Client: My target is aminodeoxychorismate/anthranilate synthase component II from Bacteroidota: MILIVDNFDSFTYNLVDYFNQLGEECEVIRNDISPNVLDKGKYSALVLSPGPGKPEEAGYLMEFIKSFENELPILGICLGHQAIAKYFGADVKKAIKPMHGKLSGIHPLTEDELLEGINQAFNVVRYHSLVVGSLENTLLRPLASSNENENMIFKHQLLPIYGIQYHPEAALTEHGLKILSNWNAMVKRKSEGIENKL

The starting binder is a nanobody: QVQLVESGGGLVQAGGSLRLSCAASGFTLSDYSTGWYRQAPGKQRELVAAIAPNGATHYADFVKGRFTISRGNAKNTVYLQMNSLSVEDTAVYYCATALDERPFGLDDLYWGQGTQVTVSS

Here is the predicted structure of the unmutated complex.
Amino acid sequence: MILIVDNFDSFTYNLVDYFNQLGEECEVIRNDISPNVLDKGKYSALVLSPGPGKPEEAGYLMEFIKSFENELPILGICLGHQAIAKYFGADVKKAIKPMHGKLSGIHPLTEDELLEGINQAFNVVRYHSLVVGSLENTLLRPLASSNENENMIFKHQLLPIYGIQYHPEAALTEHGLKILSNWNAMVKRKSEGIENKL
Amino acid sequence: QVQLVESGGGLVQAGGSLRLSCAASGFTLSDYSTGWYRQAPGKQRELVAAIAPNGATHYADFVKGRFTISRGNAKNTVYLQMNSLSVEDTAVYYCATALDERPFGLDDLYWGQGTQVTVSS
């Protein structure tokens, strides 16, 4: 079961629908519920939704990352991407140009299992005025960027943690379901390994 | 051949200090990200501290301020200085390196054999 932390995002249902298409059950909670009251053993992964404002002002969002960084694979989307970056010591700053639902070209910087079957630049929906910076000073490695060299995807070098700045759950985003499928395949492989060791 | 060997564990009283070492052979440690992990009985293995090739560090929230990760490039060794130890720090401590280009999860890391740390009250 995937835990989705909803940061009061209008499109959290689109994420749920995509994971349901992949055969995954989801539990959705709002960011105003403390991670301390949850049974962590119930979940196979954590997904952090888009949402308004700054990551450090989004209820318990930063505490979810702290509480789960050693427990579950984590995927952060838009606000969730920024929260993960902030948690690991990167900067969150104003974008070169705010994006209000526009299609934008992004391109892979390197190969990764998340990007399996995606070899070329592709168009994504972006809804943000903030981006991450200073990733080179952290354990986060960039995997994709915009044409303006703003980070669009990163991965943690030692933990099963990904961030996506754009909206894979938006209908007009290319490869949205494919990227979530690639991530889910990695989550399933890790869950099988954990069960066998317990 | 690639090898990671942890040392420096042992028995220590609460409030005490230990320095762990992770010596690498067969590869250059500073080319890769390296982490210290720990596993207490009946618990999952958890990241304690990490150091990137460029020297950037990260600490789990539960150990921040008490432990310091560092790297001695001339000795091809990563260290964990542990101060103000408590009974809750009792575990087997492992070092691990991301020798794969892009690891996912703990199964994709290259691991040492571990060193036992036991903190008595």

Where does it sit?

Consultant: Its CDR1, CDR2 and framework cover the target loops around L139 and Q157 to L159, reaching E69 and F88. In CDR3, binder F104 rests in a largely hydrophobic target patch including P73, P160, Y162 and M186. Numbering is sequential along each chain. None of these binders has been made or tested; structures and binding effects alike are predictions.

Client: Binder H58, in CDR2, hydrogen-bonds to target E69 and lies against Y87 and F88. Would binding be better or worse after H58N?

Consultant: Neither, it is predicted to be similar, so H58 stays. Asparagine touches target F88 and L139 and hydrogen-bonds to H156, which may compensate for losing E69.

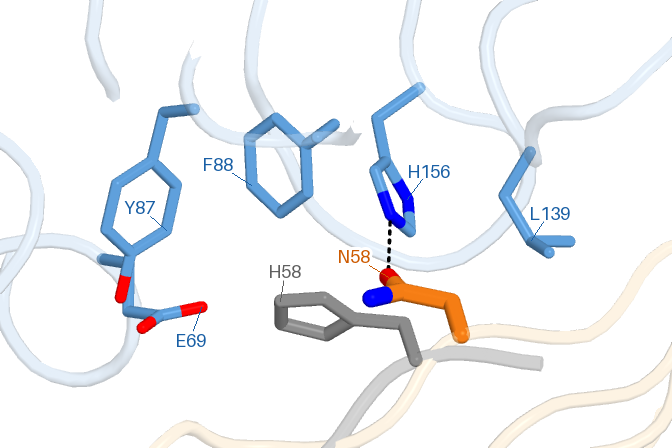
H58N near target E69, Y87, F88, L139 and H156, with the old side chain gray, the new one orange and target residues blue. Only one of the repeated predictions is pictured each time, with dashes for its possible hydrogen bonds; the text follows the consensus of the predictions, so the two can differ.

Client: Binder A56, also in CDR2, rests on target N137 and T138. How does A56T look for binding?

Consultant: Unremarkable, with predicted binding about unchanged, and the swap is dropped. Threonine hydrogen-bonds to the backbone of target N137 but leaves T138, perhaps an even trade.

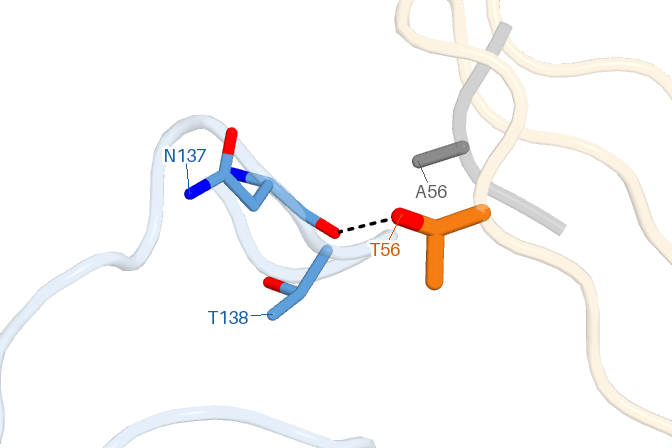
A56T beside target N137 and T138.

Client: In CDR3, the backbone of binder P103 hydrogen-bonds to target K155. Is P103K a gain-of-affinity swap?

Consultant: Yes, predicted affinity improves, and this mutant becomes the parent sequence. Lysine keeps that bond and lies against target E113, where positive charge plausibly suits an acidic loop. Binder E101 also gains a salt bridge to target R141 while binder R102 loses some contacts, so the benefit may involve the loop resettling.

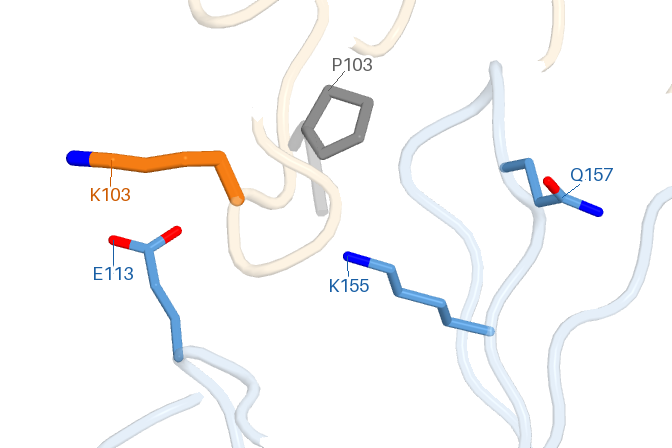
P103K with target E113, K155 and Q157.

Client: Binder R102 now forms a salt bridge with target E111 and a backbone-to-backbone hydrogen bond with E113. Is R102N expected to enhance or reduce affinity?

Consultant: It is expected to do neither, so R102 remains. Asparagine preserves the backbone bond and still touches target E111, and a new hydrogen bond to target R141 may offset the missing salt bridge.

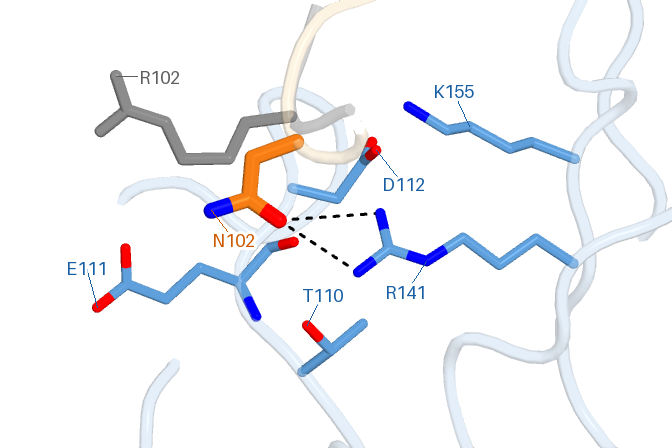
R102N among target E111, D112, R141 and K155.

Client: Binder E101 has that salt bridge to target R141, and its backbone bonds to target K155. Could you help me understand how E101P affects recognition?

Consultant: Modelled recognition improves, so E101P joins the parent sequence. Proline still leans on target R141 and keeps the bond to K155. The salt bridge seems dispensable, but the contacts don't explain the gain.

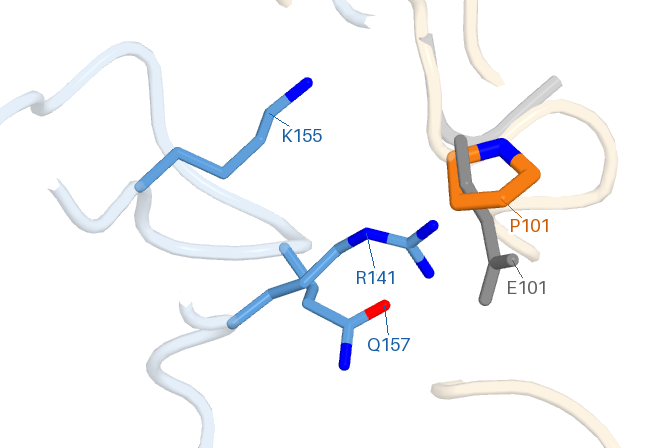
E101P with target R141, K155 and Q157.

Client: Back at binder H58, which bonds to target E69 and touches F88, is the H58R mutant worse at binding than the parent sequence?

Consultant: Yes, it is predicted to be worse and is set aside. Arginine still touches target F88 but bonds to the backbone of Y87 instead of to E69. It may be too long to use the polar partners a compact residue reaches.

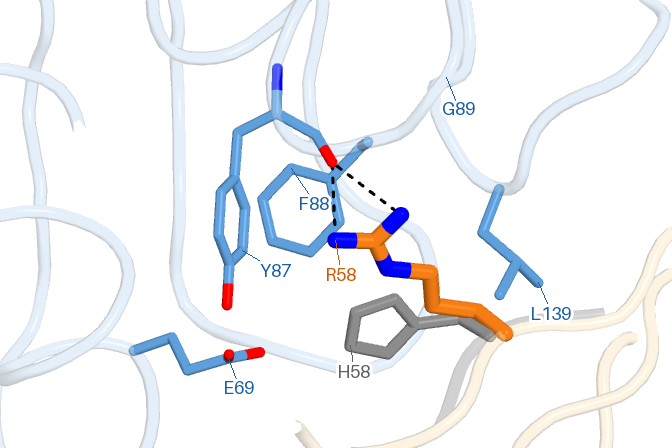
H58R near target E69, Y87, F88 and L139.

Client: Binder I51, in CDR2, only grazes target L139. Would the nanobody bind better or worse after I51Q?

Consultant: Neither, binding is expected to be similar, and I51 stays. Glutamine has equally little contact with target L139, so this side chain probably contributes little to the interface.

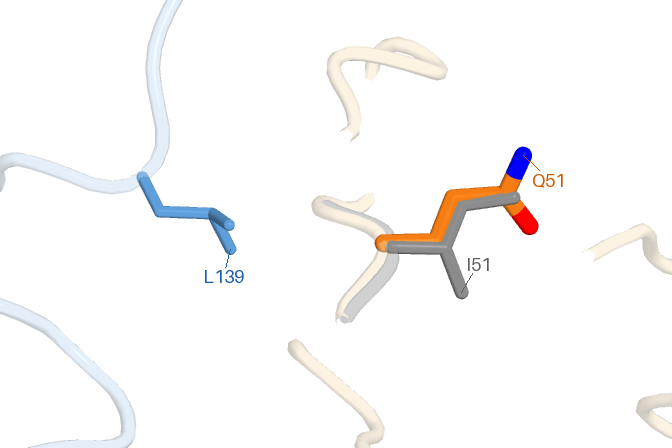
I51Q beside target L139.

Client: Its binder neighbour A52 sits against target L139. How does A52V look?

Consultant: Poor; predicted binding deteriorates, so alanine is kept. Valine still meets target L139, but binder A56 loses target T138 and binder H58 loses its bond to target E69. The extra bulk probably nudges CDR2 out of place.

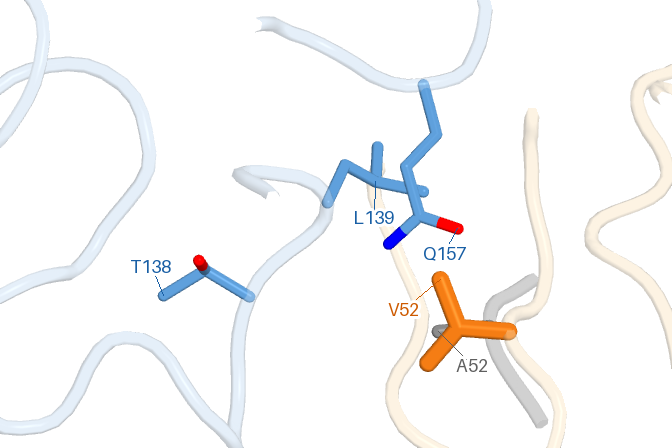
A52V with target T138, L139 and Q157.

Client: Binder D107, in CDR3, makes only glancing contact with target K190, I194 and K197. Does D107E gain affinity?

Consultant: No, computed affinity is essentially unchanged, and D107 remains. Glutamate merely brushes target R189 and K190, so the added reach apparently secures no firm charge pairing.

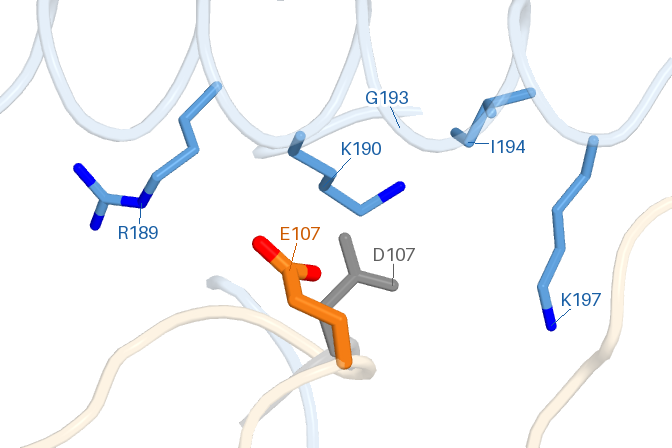
D107E near target R189, K190, I194 and K197.

Client: Binder D108 lies close to target E113, which is also negative. Is D108G expected to be affinity-enhancing or affinity-reducing?

Consultant: It is expected to be enhancing, and it enters the parent sequence. Glycine has no lasting target contact, but binder F104 gains target V187 and binder L106 gains target L198. Relieved repulsion or a freer backbone could be responsible, although binder D107 now approaches target E113, so any relief looks partial.

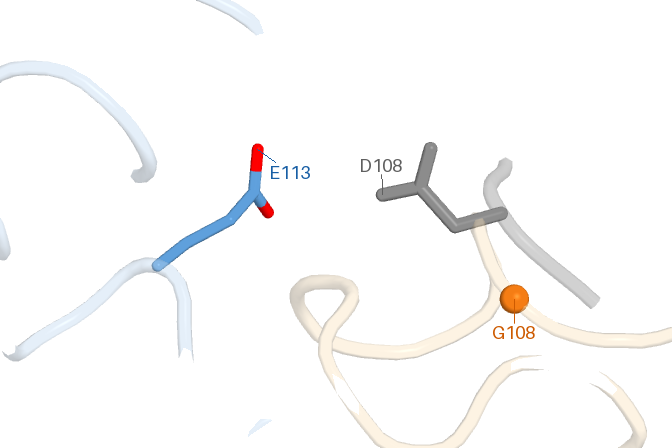
D108G beside target E113.

Client: In this parent sequence, binder H58 bonds to target E69 and contacts Y87 and F88. What does H58I do to recognition?

Consultant: Predicted recognition suffers greatly, so histidine stays. Isoleucine touches target F88 and L139, but its side chain cannot hydrogen-bond. Taken with asparagine and arginine, this suggests the position needs a compact polar group, and that hydrophobic contact is no substitute.

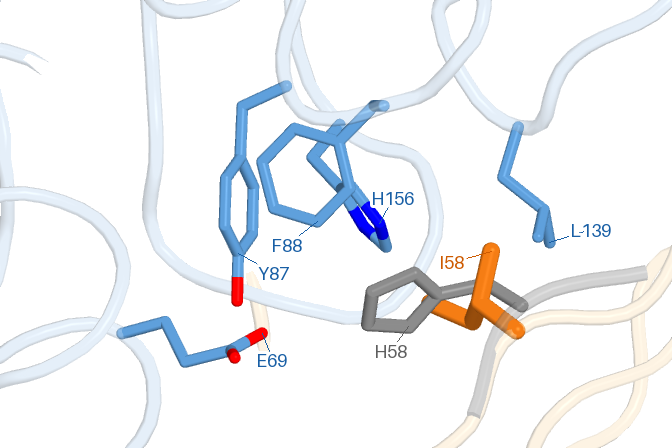
H58I among target E69, Y87, F88, L139 and H156.

Client: Binder G35, in CDR1, scarcely reaches target L158. Is the G35E mutant a worse binder than the parent sequence?

Consultant: Yes, it is predicted to be far worse and is discarded. The mutant cannot be placed reliably on the target, so its contacts are unknown. Possibly a large charged side chain has no room beside hydrophobic target L158.

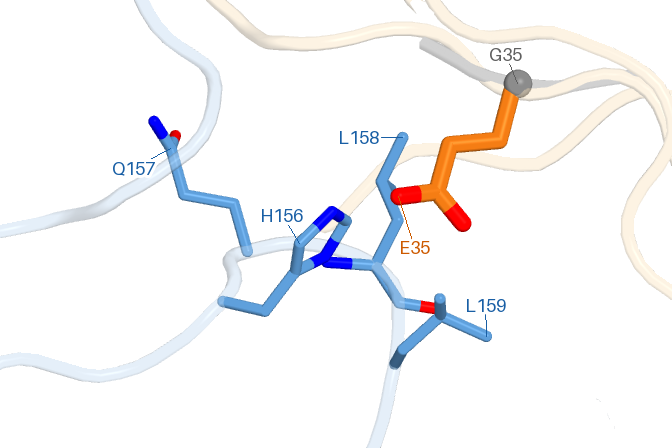
G35E laid onto the parent sequence's pose, with target H156, Q157, L158 and L159.

Client: Binder P101 leans on target R141, with its backbone bonded to target K155. Would binding be better or worse after P101D?

Consultant: Neither, the prediction is similar, so proline stays. Aspartate keeps those contacts and adds a salt bridge and a backbone hydrogen bond to target R141. The cost of stripping water from the charges may cancel their benefit.

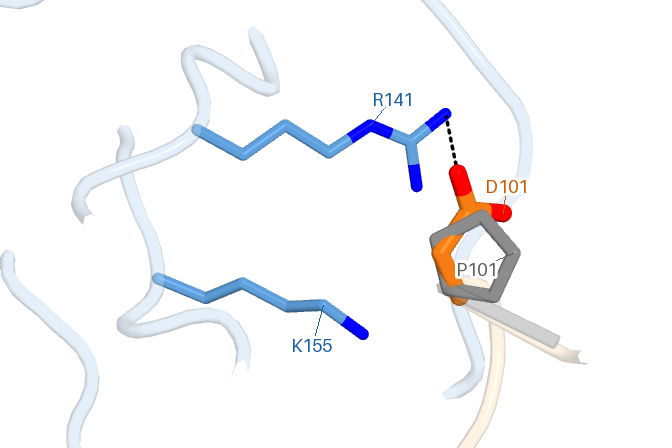
P101D with target R141 and K155.

Client: Binder R102 still pairs with target E111 and bonds to the backbone of E113. How does R102K look for binding?

Consultant: Unremarkable, with modelled binding much the same, and arginine is retained. Lysine loses target E111 and keeps only the backbone bond. Asparagine keeps that bond too, so the main chain may matter most here.

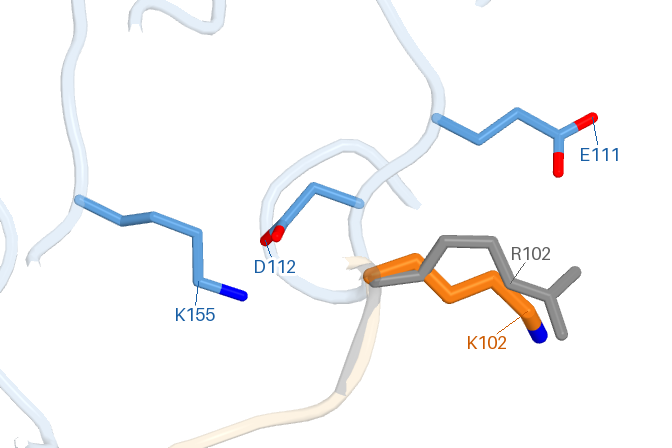
R102K near target E111, D112 and K155.

Client: With binder P101 against target R141 and bonded to K155, is P101Q a gain-of-affinity swap?

Consultant: No, predicted affinity is about unchanged, and the parent sequence stands. Glutamine holds the same contacts and adds a hydrogen bond to target R141. Since aspartate and glutamine both match proline, its ring seems inessential, and why glutamate fares worse in an earlier parent sequence remains unclear.

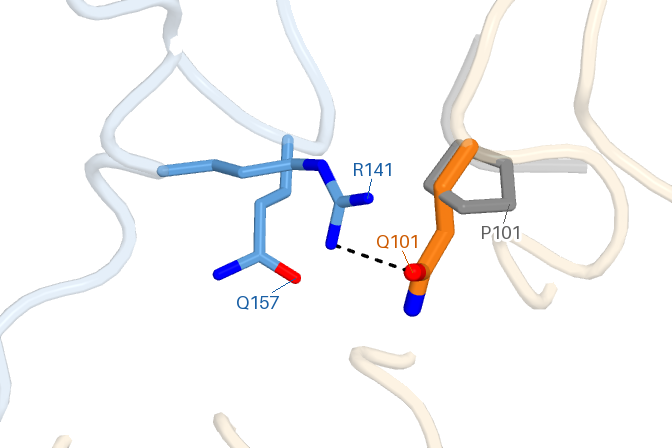
P101Q beside target R141 and Q157.

Client: Which design comes out best overall?

Consultant: The E101P/P103K/D108G mutant, which has a confidently modelled interface and is predicted to bind far better than the start: QVQLVESGGGLVQAGGSLRLSCAASGFTLSDYSTGWYRQAPGKQRELVAAIAPNGATHYADFVKGRFTISRGNAKNTVYLQMNSLSVEDTAVYYCATALDPRKFGLDGLYWGQGTQVTVSS

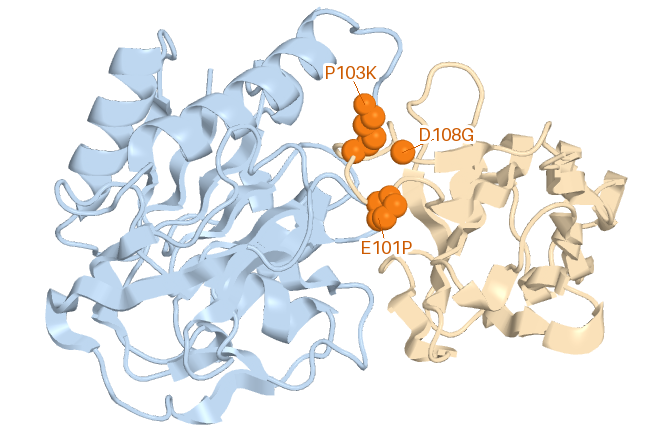
The whole final complex, with the target pale blue, the binder pale orange and E101P/P103K/D108G as orange spheres.

Client: What does this target want from a binder?

Consultant: The predictions favor a binder that covers target Q157 to L159 with its S33, Y37 and L47, meets target L139 with its A50 and A52, and sets its F104 into the hydrophobic patch. Of those, only A52 is varied here, so the case for the others rests on contacts alone.

They favor small residues at binder positions 35 and 52, and a compact hydrogen-bonding one, histidine or asparagine, at 58. In CDR3, they favor backbone bonds to target K155 and E113, with lysine at binder 103 and glycine rather than aspartate at 108, near the acidic target loop. Binder 101 accepts proline, aspartate or glutamine, while 51, 56, 102 and 107 tolerate the swaps tried without benefit.

The changes to avoid, on these predictions, are glutamate at binder 35, added bulk at 52, and a long or purely hydrophobic side chain at 58.